# A nanobody against a Eubacteriales zinc-finger protein

The target is a zinc-finger domain-containing protein from Eubacteriales, possibly just one domain of it. The site combines a helical face bearing aliphatic and aromatic side chains with neighbouring loops containing cysteines and basic residues.

Target sequence: MQPKYEPSPTPAPNEEAPRGPRCFRCLLSETDHTLYETVRAYIDSLSPELRVPDALYRERLAACTSCKNLINGLCGLCGCFVEARAAKTGSRCPAAAPRW

Starting nanobody: QVQLVESGGGLVQAGGSLRLSCAASGNLDDGTIYGWYRQTPGSQRELVATILITRGSSAGNTNYVDSVKGRFTISGDNAKNTVYLQMSSLKPEDTAVYYCNLFNFDDSEKSFDAYWGQGTQVTVSS

A model of the two together, with the target as the first chain:
Amino acid sequence: MQPKYEPSPTPAPNEEAPRGPRCFRCLLSETDHTLYETVRAYIDSLSPELRVPDALYRERLAACTSCKNLINGLCGLCGCFVEARAAKTGSRCPAAAPRW
Amino acid sequence: QVQLVESGGGLVQAGGSLRLSCAASGNLDDGTIYGWYRQTPGSQRELVATILITRGSSAGNTNYVDSVKGRFTISGDNAKNTVYLQMSSLKPEDTAVYYCNLFNFDDSEKSFDAYWGQGTQVTVSS
Repeated sequence: MQPKYEPSPTPAPNEEAPRGPRCFRCLLSETDHTLYETVRAYIDSLSPELRVPDALYRERLAACTSCKNLINGLCGLCGCFVEARAAKTGSRCPAAAPRW
Repeated sequence: QVQLVESGGGLVQAGGSLRLSCAASGNLDDGTIYGWYRQTPGSQRELVATILITRGSSAGNTNYVDSVKGRFTISGDNAKNTVYLQMSSLKPEDTAVYYCNLFNFDDSEKSFDAYWGQGTQVTVSS
């Protein structure tokens, strides 16, 4: 049983105006090139010891793109951009049965 | 907890300029992406510009959608926790409600919050 990693209550943006079509199992790089470039810049700003090697990064992303929780680059369990989270050495998949 | 307040919208003639502000209050993470979005009635909210702000950096990485390149500039003021959208050469097509948002990248608590302001109206008359 994974510990309960429930986020603090936050206003859900899903009551707002439509945010465009949902793309299931899609990365941000596939759905929003402009925002992805800025996320890419964040990843590139990480010092090398905080960033996983490319091979591991690709494995983590492959697991996310086969996961039902991925919508428009965001993981439904943590609400984070998987492209950023998967890049960090201290991160793990937030699922009860972690995929990585 | 982060709160965002937009300001600076209004009515302006085509060819004119406006400067929008987005003031963030609360604790910001190590890396924060601010975005300006806009929306017209009956349409999806459209990204306009983004900026990455990291601690210890005064210059942010900026990106723009093609329709505003050369006319809009996003910038930040780390001392005020504020980002700006300088809009120039405004066209009637730029008429929309403009929203500021931010994304934090602190995943240590598994809390990931996208924060949005309430929006500010920009109306460009011909």

All structures and binding effects here are computed, not measured, and may be mistaken. Numbering is sequential along each chain and follows no antibody scheme. Mutations are always in the binder, and each mutant is built from and compared with the running best, initially the starting nanobody.

## The helical face and its neighbours

What does I33→L/D113→E do, when I33 in CDR1 rests against target T38 and V39 and D113 in CDR3 has no steady partner?

Prediction: The modelled interface deteriorates sharply, and no reliable binding pose emerges. Both changes are conservative, but I33 may need its particular branched shape to fit the helix.

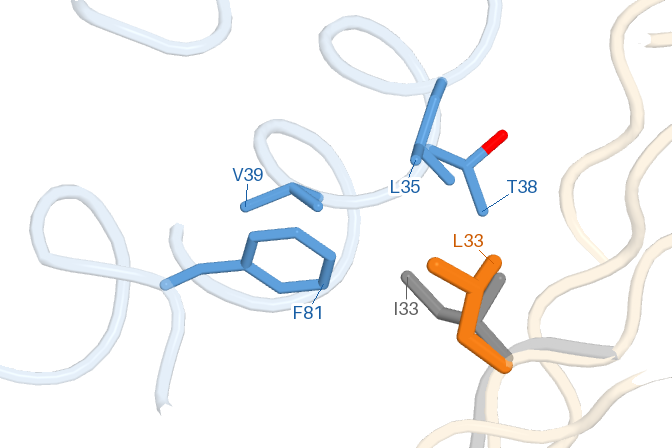
I33→L overlaid on the earlier pose near target T38 and V39, with the old side chain gray, the new one orange and target residues blue. These views use one predicted model apiece and draw its polar contacts as dashes; the description keeps to bonds found in a majority of the models.

How does L52→A/F112→Y fare, given that L52 in CDR2 meets target A41 and Y42 and F112 in CDR3 meets target C80?

Prediction: It scores far below the start and cannot be placed with confidence. Alanine may leave a hydrophobic gap, or the tyrosine hydroxyl may be hard to bury.

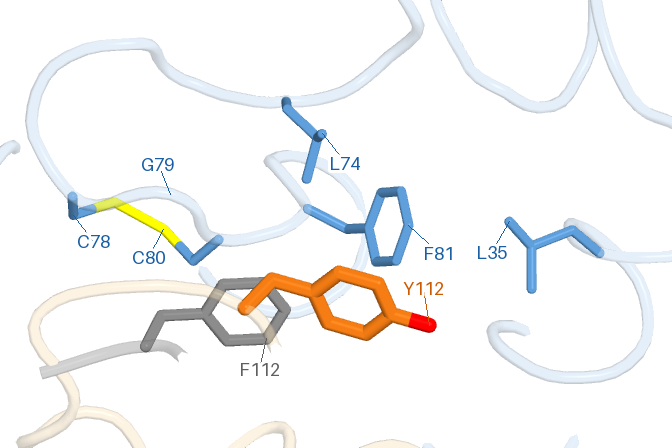
F112→Y near target C78, C80 and F81.

What if I33→R alone replaces the side chain facing target T38 and V39?

Prediction: The effect is strongly negative, leaving no dependable pose. A long, charged side chain probably suits this largely nonpolar patch poorly.

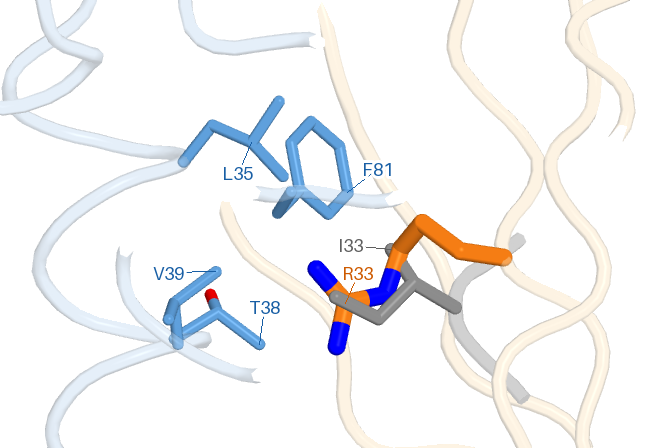
I33→R near target L35, T38 and V39.

And I33→K/F103→I, which changes that same position and the CDR3 ring touching target F81?

Prediction: Predicted affinity is far lower, and the binder's placement is uncertain. Burying a charge and losing aromatic packing could both contribute.

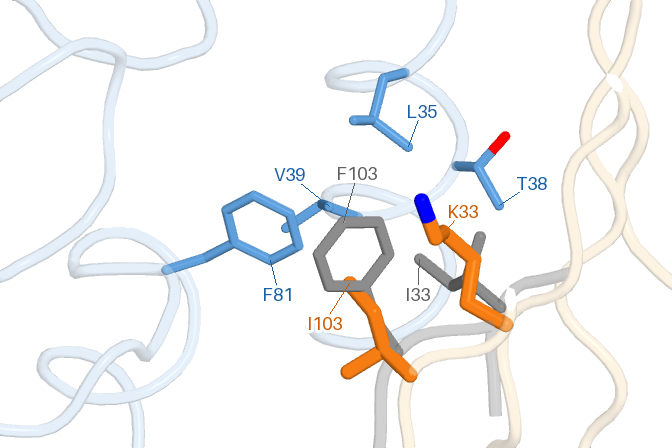
I33→K/F103→I overlaid on the earlier pose near target T38, V39 and F81.

## Around target S45 and R92

What comes of G31→R/D113→Y, where G31 in CDR1 only grazes target Y42 and D113 makes no lasting contact?

Prediction: The modelled interface improves greatly, and this mutant becomes the running best. R31 lies along target Y42, S45 and L46, hydrogen-bonding to the side chain and backbone of S45. The pose shifts, binder T50 loses its hydrogen bond to target T38, and Y113 finds no steady partner. Arginine's reach is the likelier benefit, though this pair cannot separate the mutations.

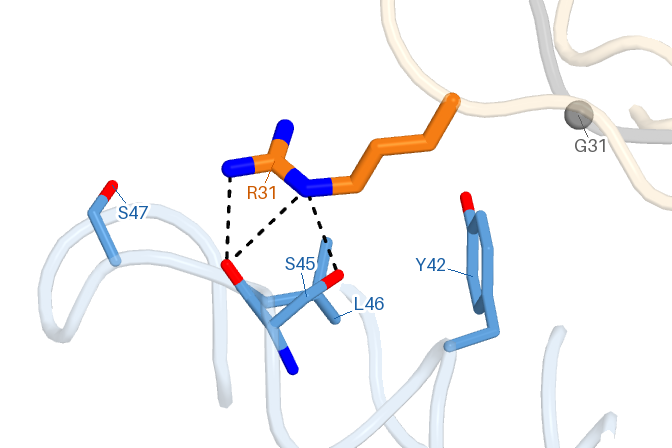
G31→R near target Y42, S45 and L46.

What about S111→Q, at a CDR3 serine that brushes target R85?

Prediction: Predicted affinity is higher, and the mutation is carried forward. Q111 only skims target R92, C93 and P94, but as the pose adjusts, binder F103 reaches target A84 and binder F112 reaches target S91. The benefit may therefore be indirect.

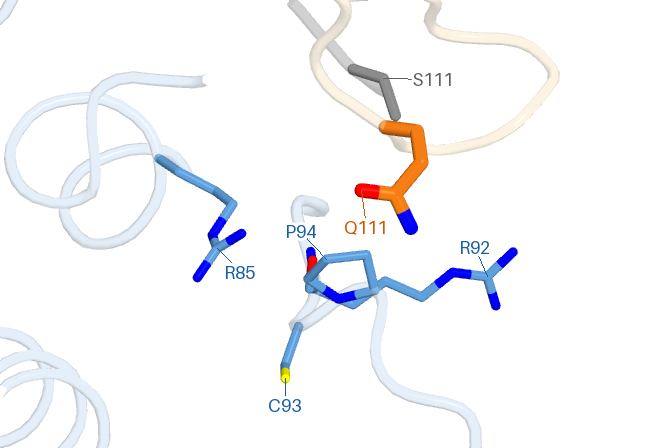
S111→Q near target R85, R92, C93 and P94.

## Around target Y42 and F81

What happens with L52→K/Y113→I, when L52 sits against target A41 and Y42 and Y113 now touches target K4?

Prediction: The mutant scores far below the running best, with no trustworthy pose. Lysine may be a poor substitute for leucine's nonpolar packing, although losing the tyrosine could also matter.

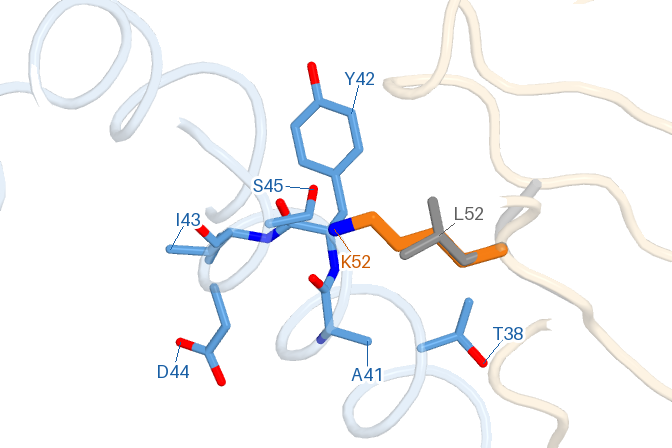
L52→K overlaid on the earlier pose near target A41 and Y42.

F103 contacts target C80, F81 and A84, while Q111 lightly meets target R92 to P94. What does F103→I/Q111→W do?

Prediction: The effect is negative. I103 retains only target F81, and W111 merely grazes target C78 and R85. In the shifted pose, binder R31 loses target L46, and binder I33 loses target Y42 and F81. Either the smaller residue at 103 or the bulkier one at 111 may unseat CDR1.

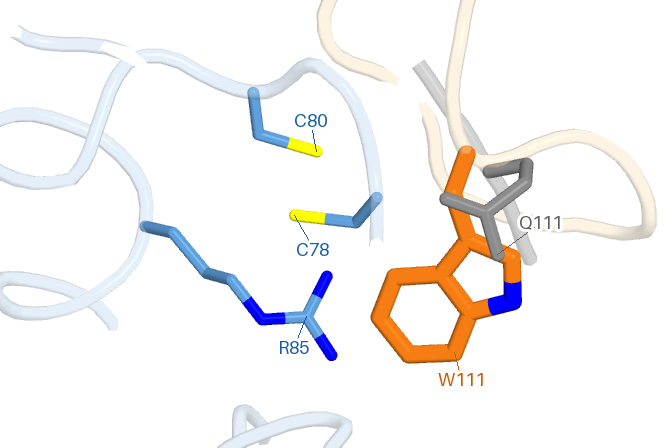
Q111→W near target C78, C80 and R85, with the old binder overlaid on the new pose.

How about F103→Y/Y113→D, which adds a hydroxyl to the same phenylalanine and replaces the tyrosine beside target K4?

Prediction: Predicted affinity is much lower. Y103 keeps only target F81, D113 has no steady partner, and the same CDR1 contacts vanish as the pose moves, despite added packing by binder V65 and F105. The hydroxyl may fit this nonpolar spot badly, but the aspartate could share the blame.

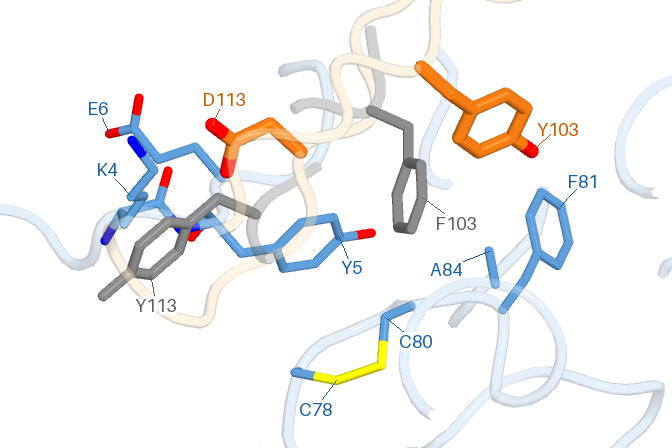
F103→Y/Y113→D with target K4, C80, F81 and A84.

I33 now touches target T38, V39, Y42 and F81, and Y113 meets target K4. What follows from I33→L/Y113→W?

Prediction: The modelled interface deteriorates badly, with no convincing pose. Both mutants carrying L33 fare this way, suggesting that shape matters as well as hydrophobicity, though neither isolates it.

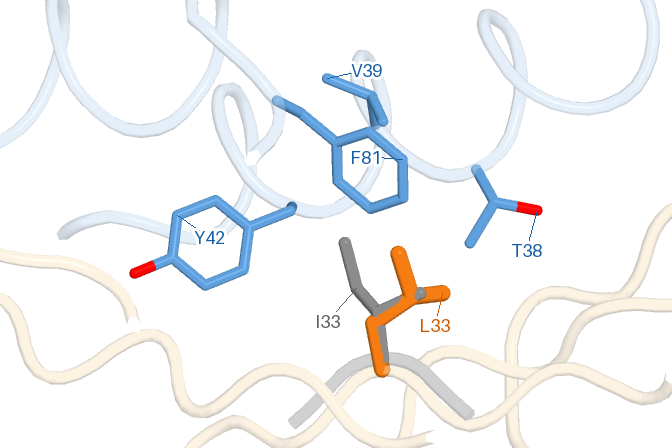
I33→L overlaid on the earlier pose near target T38, V39, Y42 and F81.

What does R31→S do to a position that lies along target Y42, S45 and L46 and hydrogen-bonds to S45?

Prediction: It scores below the running best. S31 keeps only target Y42, and a new salt bridge from binder D29 to target K88 does not compensate. This single mutation supports a role for arginine, probably through its length and hydrogen bonds.

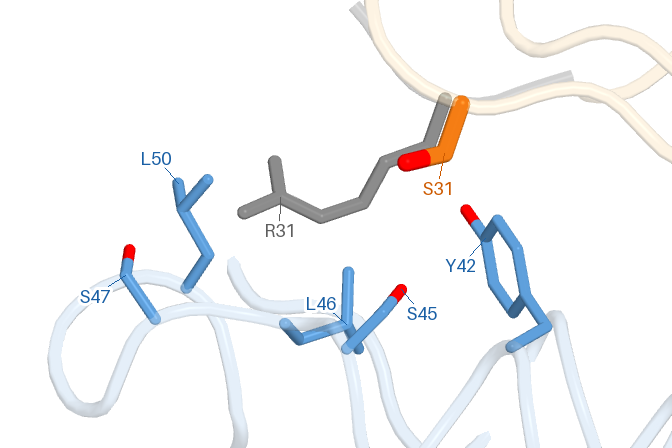
R31→S near target Y42, S45 and L46.

## The rim of the site

What about E109→Y/Q111→E in CDR3, where E109 makes a backbone hydrogen bond with target R92 and Q111 skims the same loop?

Prediction: Predicted affinity is lower. Y109 settles against target G90 and E111 against target C78, but the pose shifts, taking binder R31 off target L46 and binder I33 off target Y42 and F81. Those losses may outweigh the new contacts.

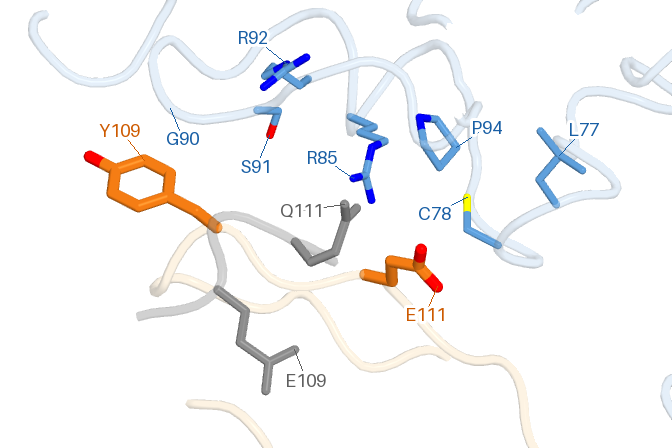
E109→Y/Q111→E near target C78, G90 and R92.

T54 in CDR2 has no steady target contact. What does T54→I bring?

Prediction: The effect is about neutral, and the mutation is not kept. I54 just reaches target S45, probably too lightly to matter.

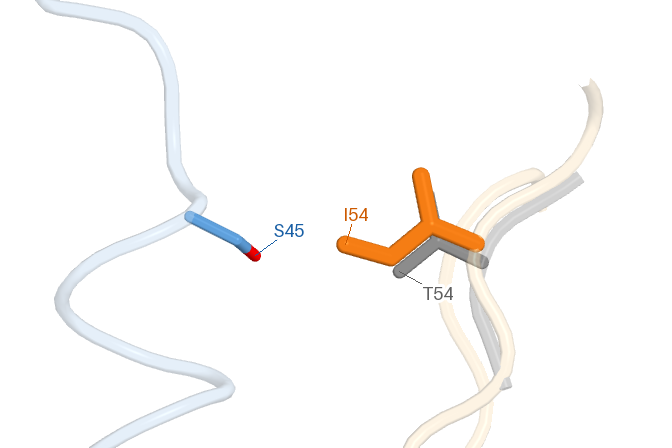
T54→I near target S45.

And A114→P, at a CDR3 alanine lying against target G79?

Prediction: The mutant scores about level with the running best, which stays. P114 keeps target G79 and adds target Y5, and binder F112 gains target A84, while binder Y113 loses target K4. These changes may cancel out.

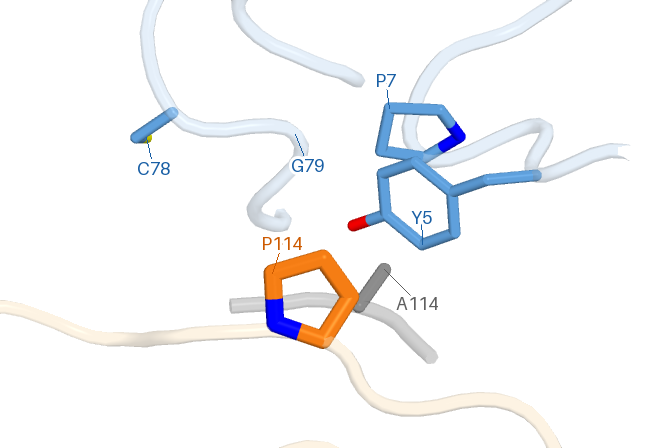
A114→P near target Y5 and G79.

How does R31→H/L52→W fare, replacing the arginine bonded to target S45 and the leucine against target A41 and Y42?

Prediction: The effect is severely negative, and no pose is reliable. Histidine lacks arginine's reach, and tryptophan may crowd the helix; either could be responsible.

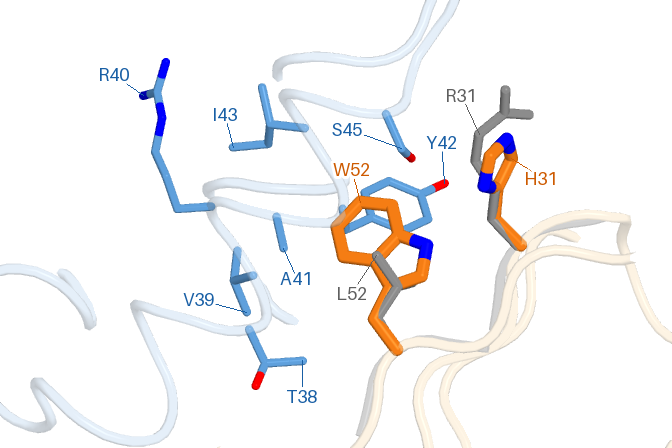
R31→H/L52→W overlaid on the earlier pose near target A41, Y42 and S45.

## CDR3 and the target loops

What does E109→R/Y115→R do, given E109's backbone hydrogen bond with target R92 and Y115's contact with target K4?

Prediction: The modelled interface improves, and both mutations join the running best. Neither arginine has a steady partner, and binder Y113 also loses target K4, so the contacts do not explain the gain.

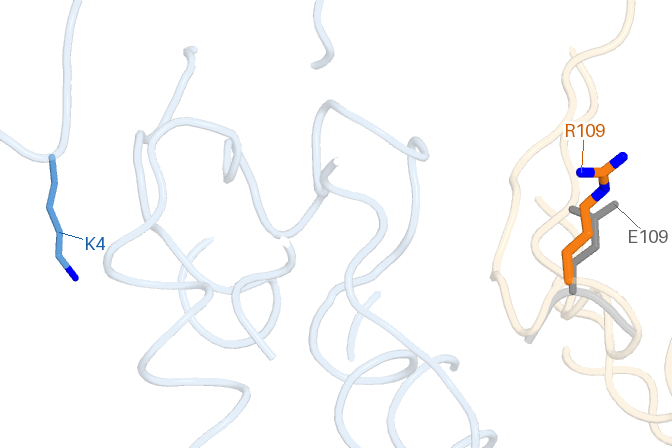
E109→R with target K4.

What happens with R109→E/F112→D, when R109 has no steady partner and F112 nestles among target Y42, C80, R85, K88 and S91?

Prediction: Predicted affinity is far lower. D112 makes only a backbone-to-backbone hydrogen bond with target C78. The pose shifts, and binder R31 loses its packing against target Y42 and its hydrogen bonds to target S45. Losing the ring is the likelier cause, since earlier running bests tolerate E109.

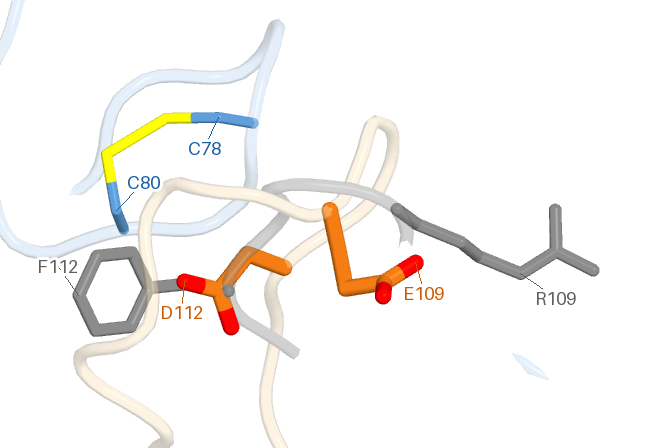
R109→E/F112→D near target C78 and C80, with the old binder overlaid on the new pose.

## The whole interface

The best design overall carries G31→R/E109→R/S111→Q/D113→Y/Y115→R. It scores far above the start, and its interface is predicted with confidence.

Final nanobody: QVQLVESGGGLVQAGGSLRLSCAASGNLDDRTIYGWYRQTPGSQRELVATILITRGSSAGNTNYVDSVKGRFTISGDNAKNTVYLQMSSLKPEDTAVYYCNLFNFDDSRKQFYARWGQGTQVTVSS

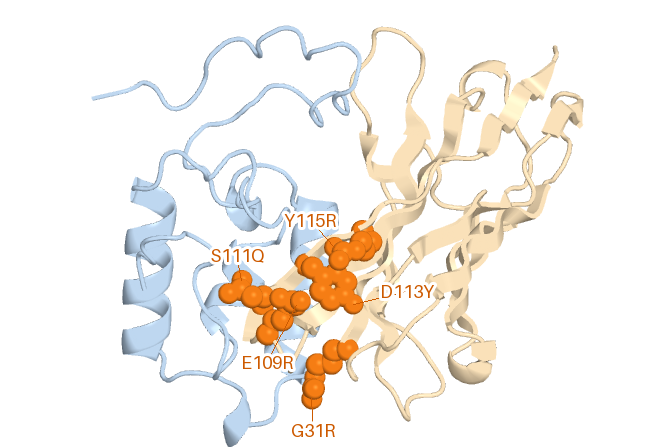
The final complex, with the target pale blue, the binder pale orange and side chains that differ from the start as orange spheres.

What does this target want from a binder?

The predictions favor a closely fitted hydrophobic centre. Binder I33 and L52 supply aliphatic side chains against the target helix from T38 to Y42. Binder F103 and F112 supply aromatic rings around target Y42 and C80, with F103 also covering target F81 and A84. Binder framework residues assist: L47 meets target T34 and L35, and N63 hydrogen-bonds to target T38.

At the edge, the predictions favor arginine at 31, a long hydrogen-bond donor that reaches target S45, and glutamine over serine at 111. The arginines at 109 and 115 are favored as a pair, for unclear reasons.

The clearest thing to avoid is arginine at 33, and shortening R31 to serine also costs predicted affinity. Paired mutants further argue against leucine or lysine at 33, against shrinking, charging or enlarging L52, and against replacing F103 or F112, even with tyrosine.